Q: The target is a bacterial SCP orthologue domain-containing protein from Actinomycetota: MVRTAVRFTLEELAERAPGRSVEIRVPPHGAVQAIEGPRHTRGTPPNVVETDGETWLGLVTGRIAWDEAVADGRVRASGERADLGGHVPFGPRFTG

The starting binder is a nanobody, numbered sequentially along its chain: QVQLVESGGGMVQPGGSLRLSCAASGFTFDVLSESWVRRAPGKGPEWVSYIFVKINYTIYADSVKGRFTISRDNAKNTLYLQMNSLKPEDTALYYCAREDKYDGEYYYYWGQGTQVTVSS

This is the structural model for those sequences.
């Protein structure tokens, strides 16, 4: 089910890139905090990435490019550090 | 050490079917995911299908959805791609890929590829 896959991959992101600088939300399925950097402090804009389950799984697998999904609105990234461009897709990209 | 060997490629007419196999050998740990990736002549690699092994969740590229089926035989440590209603644009070298996770480390493996040619 999409919910299980979204939660599984969100937990994997948090394990691959541990930290509390960015909140990744994929409603209604789940959310995690991940990525090294200054954690959010009260009174400052949070770093939030929000998307739907199909887009999230596309990002993780490489079906959907991060920059394209942000540009066309499938991903809403707010805050100065809300950038997953170095963290999705999972694993090394095929280059050869 | 893990080795992945693809097989099942060949020449087939448009509308035909093929089943690709990817046999894994050697010592294995927790298999996180497996996928099929293809490279058509003169083009870069294209992701085809992905399986998150632990939760048995499958995802397909839009171009193959409804025509291709990824599956895995855990007892044989073998990944399959059933390809139906093949089109000339499916002509490519097909690779299987796998990501293992062990003790916080990630290991990624590729096969050598198997050629699929769809032409009349």
């Amino acid at each position: 089910m999409v919910r299980t896959a979204v939660r599984f991959t969100l937990e994997e992101l948090a394990e691959r890139a541990p930290g509390r600088s960015v909140e990744i939300r994929v409603p209604p399925h789940g959310a995690v905090q991940a990525i090294e950097g200054p954690r959010h402090t009260r009174g400052t804009p949070p770093n939030v990435v929000e998307t739907d389950g199909e887009t999230w799984l596309g990002l993780v697998t490489g079906r959907i490019a991060w920059d394209e999904a942000v540009a066309d609105g499938r991903v809403r990234a707010s805050g100065e550090r809300a950038d997953l461009g170095g963290h999705v897709p999972f694993g090394p990209r095929f280059t050869g | 050490q893990v080795q992945l060997v693809e097989s099942g490629g060949g020449m087939v007419q448009p509308g035909g079917s093929l089943r690709l196999s990817c046999a894994a050998s050697g010592f294995t740990f927790d298999v996180l995911s497996e996928s099929w990736v293809r490279r058509a002549p003169g083009k870069g690699p294209e992701w085809v299908s992905y399986i998150f092994v632990k939760i048995n969740y499958t995802i397909y590229a839009d171009s193959v959805k409804g025509r291709f089926t990824i599956s895995r035989d855990n007892a044989k440590n073998t990944l399959y791609l059933q390809m139906n209603s093949l089109k000339p644009e499916d002509t490519a070298l097909y690779y299987c890929a796998r990501e293992d996770k062990y003790d916080g480390e990630y290991y990624y493996y590729w096969g050598q590829g198997t050629q699929v040619t769809v032409s009349s």

Where is the site?

A: It spans the target's helical residues A5, F8, E12, E15, R16, L57 and T61, plus loops around R63 and F90 to F94. All structures and binding effects here are computed, and none has been tested experimentally.

Q: The starting binder is our template. Its L32 grazes target E12 and R16, Y50 rests on T61, and K54 grazes F8. What happens to binding with L32E/Y50I/K54Y?

A: It is predicted to deteriorate. No reliable pose emerges, and the loss cannot be assigned to any one swap.

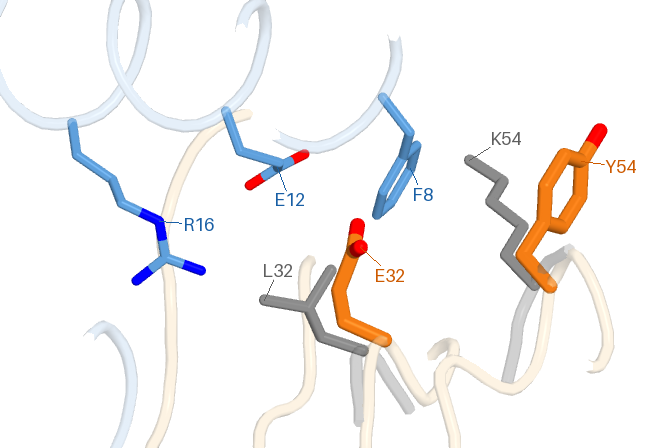
L32E and K54Y with target F8, E12 and R16, old side chains in gray, new in orange and target residues in blue. The close-ups each come from a single predicted structure, whose polar contacts are dashed; only those that persist from model to model count as bonds in the text.

Q: Binder I59 skims target L57, T61 and R63, while Y106 hydrogen-bonds to E12 and lies against R16. Does I59H/Y106T loosen the hold?

A: Yes, the predicted hold is reduced. The binder's placement is too uncertain to show why.

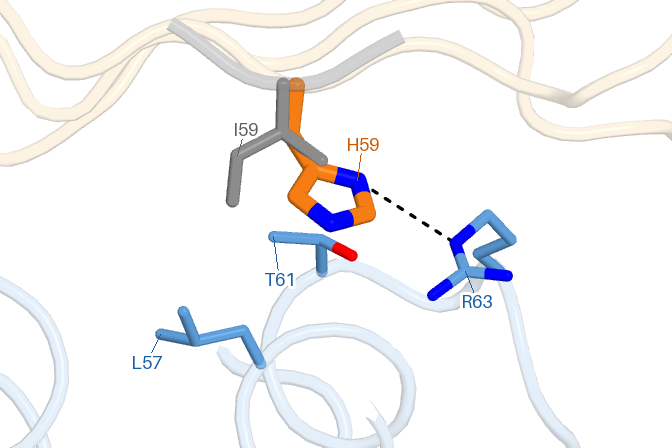
I59H with target L57, T61 and R63.

Q: Take Y106T alone, replacing that same tyrosine. Is it positive, negative or null for affinity?

A: Negative, by prediction. Threonine loses the bond to target E12 and hardly reaches R16, though binder L32 and V37 gain contacts. Tyrosine probably suits this spot because its ring can lie along arginine while its hydroxyl reaches glutamate.

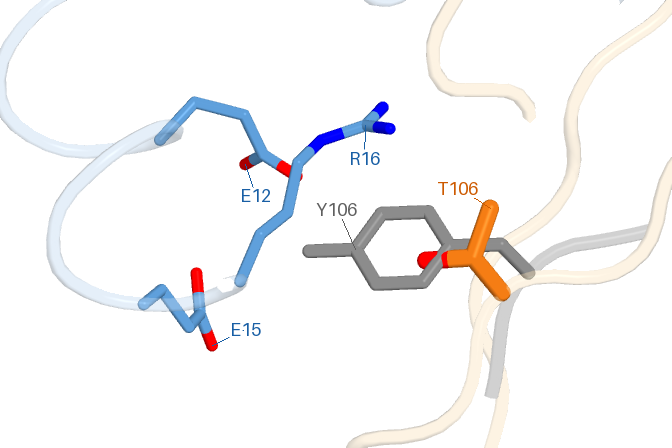
Y106T with target E12, E15 and R16.

Q: In CDR3, K101 forms a salt bridge with target E15, and Y108 sits against P92. Does K101A/Y108I bind better?

A: No, it is expected to bind worse. I108 meets target G91 and P92, but the bridge disappears, as do binder Y106's bond to E12 and the R39 and Y95 contacts with target F94. Losing the charge pair may be the cost, though this design alone cannot separate the swaps.

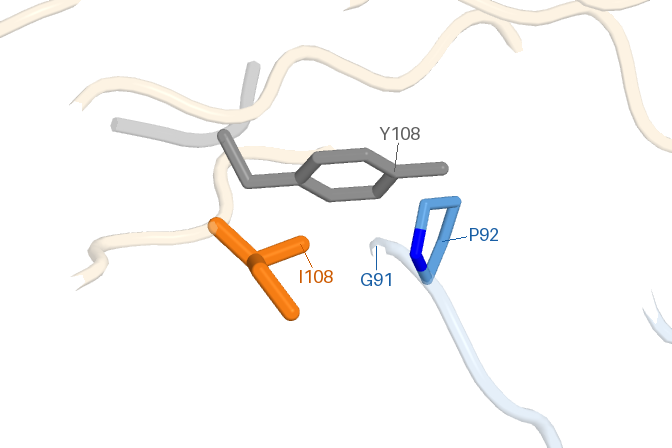
Y108I with target G91 and P92.

Q: Binder E105 has no steady partner, and Y108 touches target P92. Does E105R/Y108D send binding up, down or flat?

A: Flat, as modelled. R105 also finds no partner, D108 still touches P92, and binder A97 and W110 pick up target P92 and R93, respectively. The ring at 108 may be dispensable.

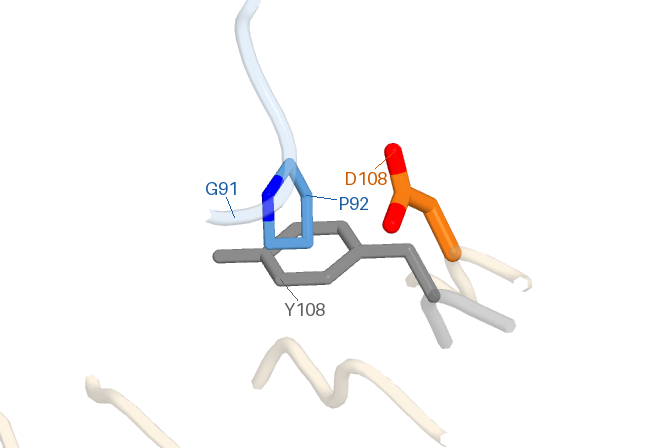
Y108D with target G91 and P92.

Q: What happens with just Y108I, replacing the ring against target P92?

A: Predicted binding stays level. Isoleucine covers G91 and P92, while binder V37 replaces R39 and Y95 against target F94. This points to K101A as the harmful half of K101A/Y108I.

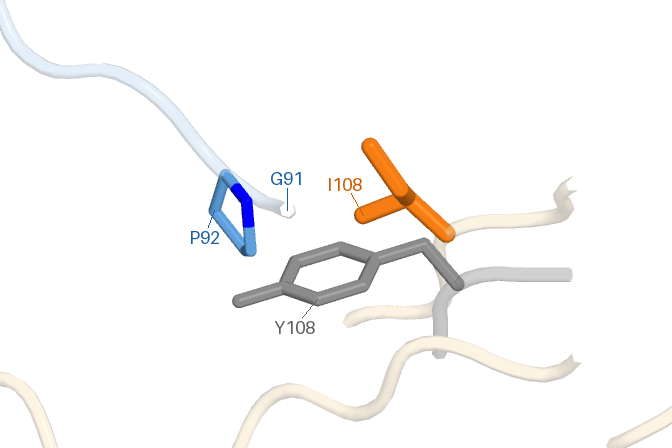
Y108I on its own, with target G91 and P92.

Q: Binder L32 grazes target E12 and R16. In CDR2, I55 contacts target T4, A5 and F8, and Y57 covers M1, V2, A5 and L57. Does L32W/I55V/Y57F weaken the hold?

A: Yes, a weaker hold is predicted. Without a dependable pose, the added bulk, shortened side chain and missing hydroxyl all remain possible causes.

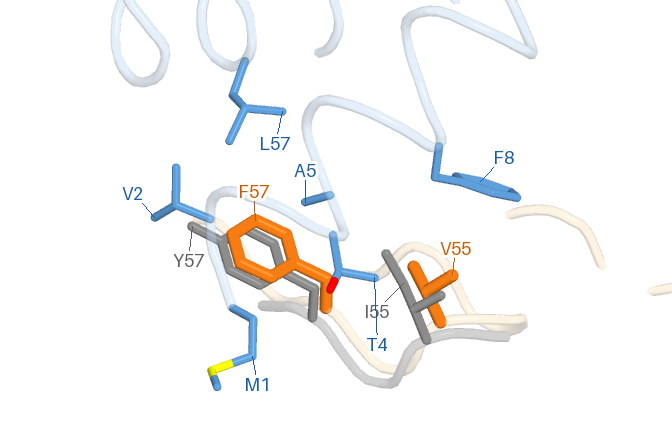
Y57F and I55V with target M1, V2, T4, A5, F8 and L57.

Q: How would you rate I55N, replacing the isoleucine against target T4, A5 and F8?

A: Most likely negative for computed affinity. The pose shifts and N55 keeps only F8. Binder K54 gains a salt bridge to E12, but W47, F52 and Y57 each give up a contact. A polar amide probably suits this largely nonpolar helix face poorly.

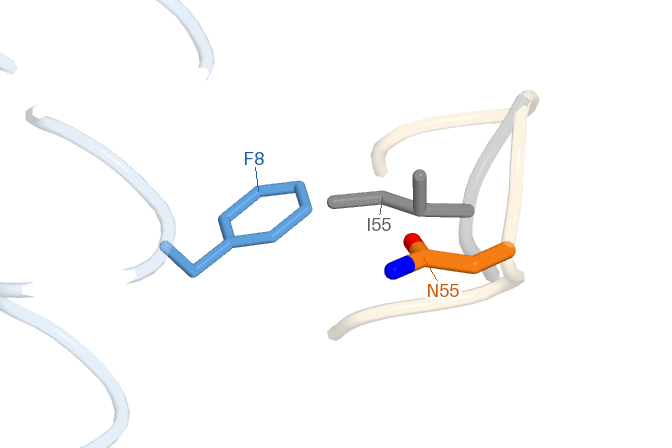
I55N with target F8, the old binder laid onto the new pose.

Q: Back at binder Y108, on target P92, does Y108R bind better?

A: No, the prediction is about the same. Arginine keeps P92 and hydrogen-bonds to the G91 backbone, but sits near target R16. Repulsion between the positive charges may cancel the gain.

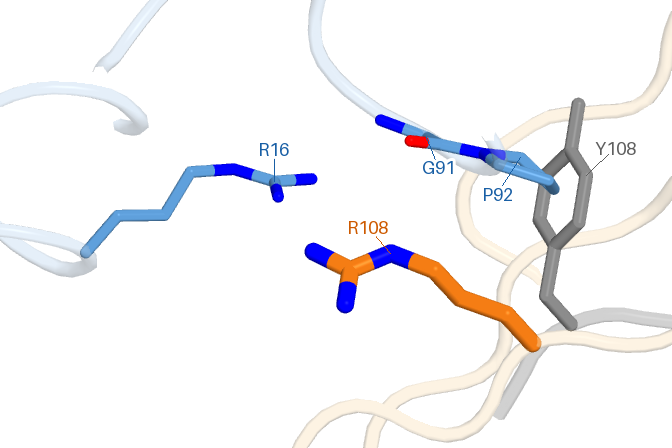
Y108R with target R16, G91 and P92.

Q: The template is still the starting binder, where S33 in CDR1 has no steady contact and Y108 meets target P92. Up, down or flat for S33N/Y108V?

A: Up, by a large predicted margin, and this becomes the template. V108 rests on target G91 and P92, while N33 brushes those two, R16 and F90. Binder W47 and Y50 gain hydrogen bonds to the backbones of T61 and F90, respectively, and W47 meets F94 as binder R39 and Y95 leave it. The target loop may seat better, though neither swap can take sole credit.

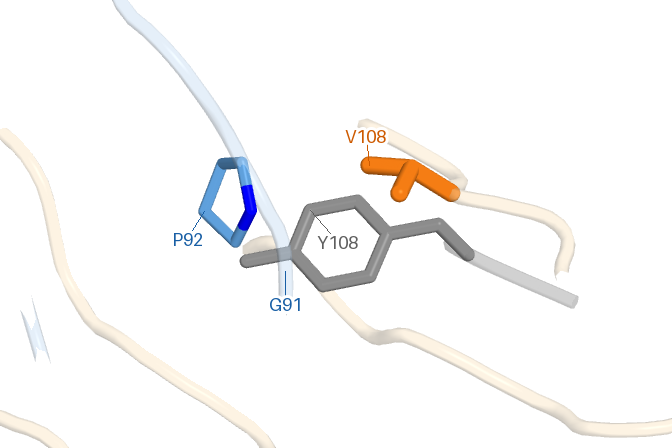
Y108V with target G91 and P92.

Q: Binder F52 now lies against target T9, V60 and T61. What happens with F52I?

A: Binding is expected to improve, so the swap joins the template. Isoleucine trades those contacts for target F8. A compact, branched hydrophobe may fit beside the helices more comfortably than a ring.

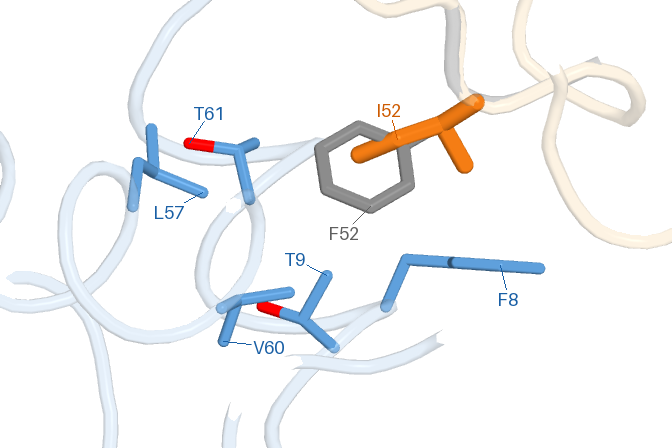
F52I with target F8, T9, L57, V60 and T61.

Q: Binder A97 touches target P92. Does A97T reduce the hold?

A: No, the modelled hold is essentially unaffected. Threonine keeps that contact and apparently fits without adding anything, so the template retains alanine.

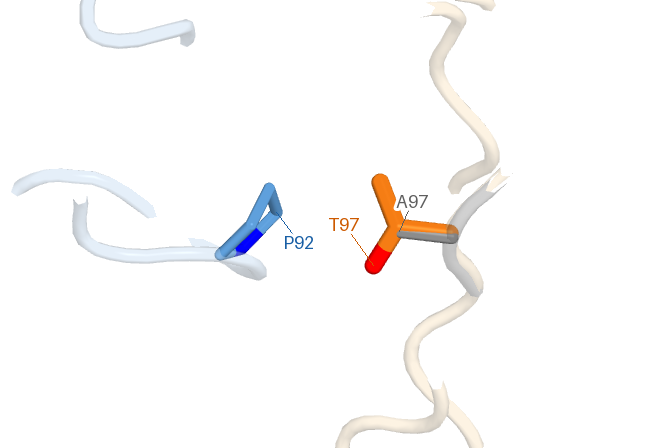
A97T with target P92.

Q: Binder S35 only just reaches target P92. Is S35Y positive, negative or null?

A: Strongly negative for predicted affinity. Tyrosine presses on G91 and P92, and binder Y106 regains a bond to E12 that the template lacks. However, binder Y50 loses its bond to F90, and A97 leaves P92. The large ring probably crowds the target loop.

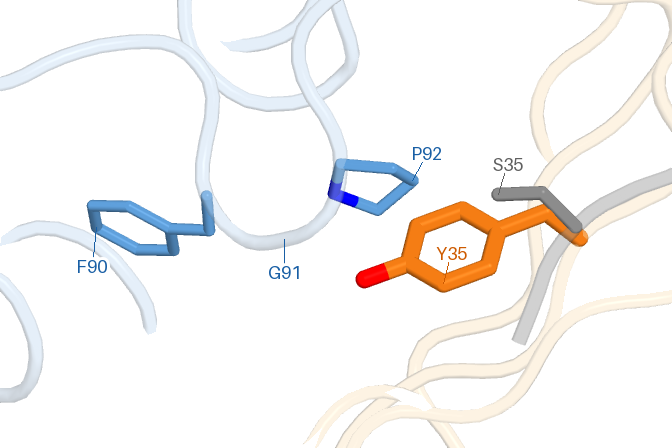
S35Y with target F90, G91 and P92.

Q: Binder Y106 lies along target R16. Does Y106D bind better?

A: No, far worse in the prediction, even though aspartate forms a salt bridge with R16. As with threonine here, losing the broad ring is a plausible cause, and a charge pair may not repay the cost of shedding water.

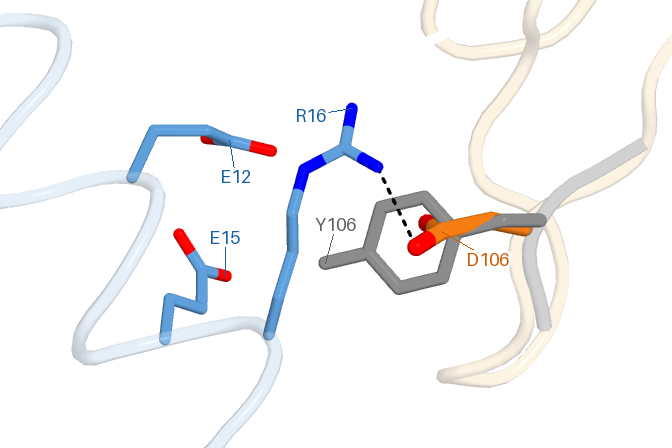
Y106D with target E12, E15 and R16.

Q: Binder V108 covers target G91 and P92. Up, down or flat for V108D?

A: Down, as computed. Aspartate keeps only P92, and binder W47 loses target F94. Aspartate seemed tolerable in place of tyrosine, alongside E105R, but this template appears to prefer a small nonpolar group.

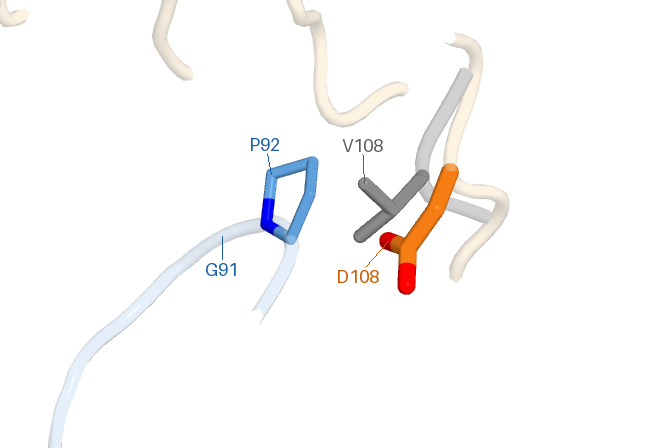
V108D with target G91 and P92.

Q: Binder Y57 contacts target A5 and L57, and binder I59 rests on T61. What happens with Y57V/I59W?

A: Predicted binding deteriorates sharply. V57 keeps only A5, while W59 spreads over target L57, T61 and R63. Valine may be too short or tryptophan too bulky, and this design cannot distinguish the two.

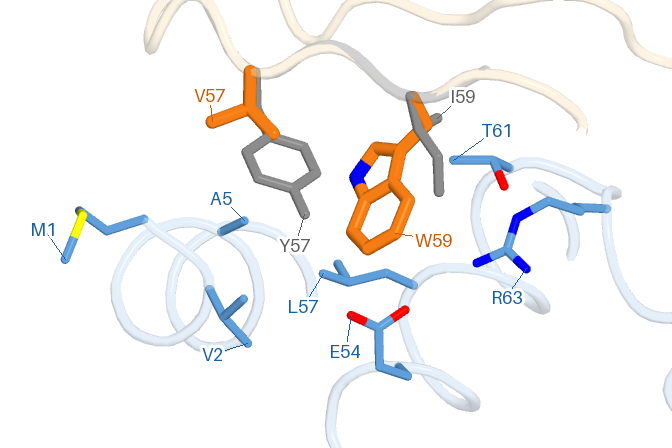
I59W and Y57V with target residues including A5, L57, T61 and R63.

Q: Binder F29, N56 and Y102 make no lasting contact with the target. Does F29Y/N56G/Y102I loosen the hold?

A: No, the predicted hold becomes firmer, and all three enter the template. The new residues have no steady partners either. Binder W47 gains target G62 and W110 loses F94, but the contacts do not explain the improvement.

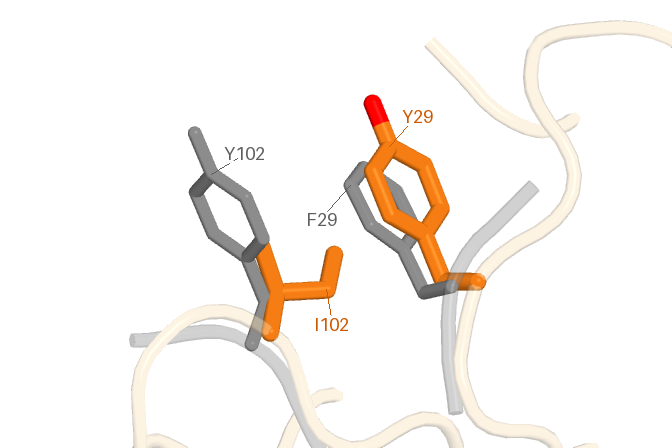
F29Y and Y102I, with no target residue near enough to draw.

Q: Binder L32 skims target E12 and R16. Y50 rests on T61 and bonds to the F90 backbone, while E99 pairs with R16 and sits against G91, bonding to its backbone. How does L32K/Y50M/E99W rate?

A: Strongly negative for expected affinity, with no trustworthy pose. Methionine lacks tyrosine's hydroxyl, tryptophan lacks glutamate's charge, and lysine could repel target R16, so any of them might contribute.

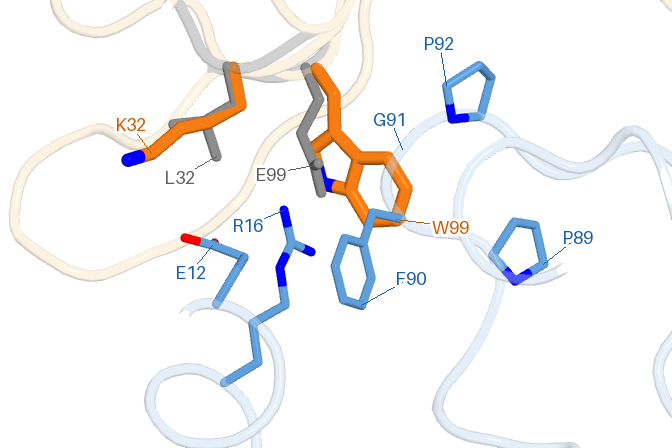
E99W and L32K laid onto the template's pose, with target E12, R16 and P89 to P92.

Q: Which design is best overall?

A: The one carrying F29Y/S33N/F52I/N56G/Y102I/Y108V, which has a confidently modelled interface and is predicted to bind far better than the start.

Its sequence is: QVQLVESGGGMVQPGGSLRLSCAASGFTYDVLNESWVRRAPGKGPEWVSYIIVKIGYTIYADSVKGRFTISRDNAKNTLYLQMNSLKPEDTALYYCAREDKIDGEYYVYWGQGTQVTVSS

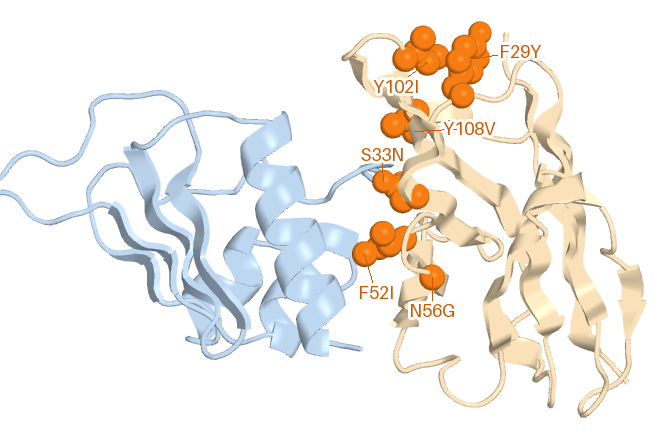
The final complex, with the target pale blue, the binder pale orange and side chains that differ from the start as orange spheres.

Q: What does this target want from a binder?

A: At the target's charged patch, the predictions favor glutamate at binder 99 facing R16, lysine at 101 facing E15, and tyrosine at 106 lying along R16. Against target A5, F8, L57 and T61, they favor a largely hydrophobic CDR2, with isoleucines at 52, 55 and 59 and tyrosine at 57.

Along the target's F90 to F94 loop, they favor compact binder residues: serine at 35, alanine or threonine at 97, and valine at 108 together with asparagine at 33. Binder W47 and Y50 supply hydrogen bonds to the target backbone, while framework V37, P45 and W47 surround F94 and W110 meets P92.

They disfavor bulk at binder 35, a polar amide at 55, short polar replacements at 106, removal of the charge at 101, and aspartate in place of valine at 108. An added contact or salt bridge does not ensure better predicted binding when it costs existing packing or hydrogen bonds.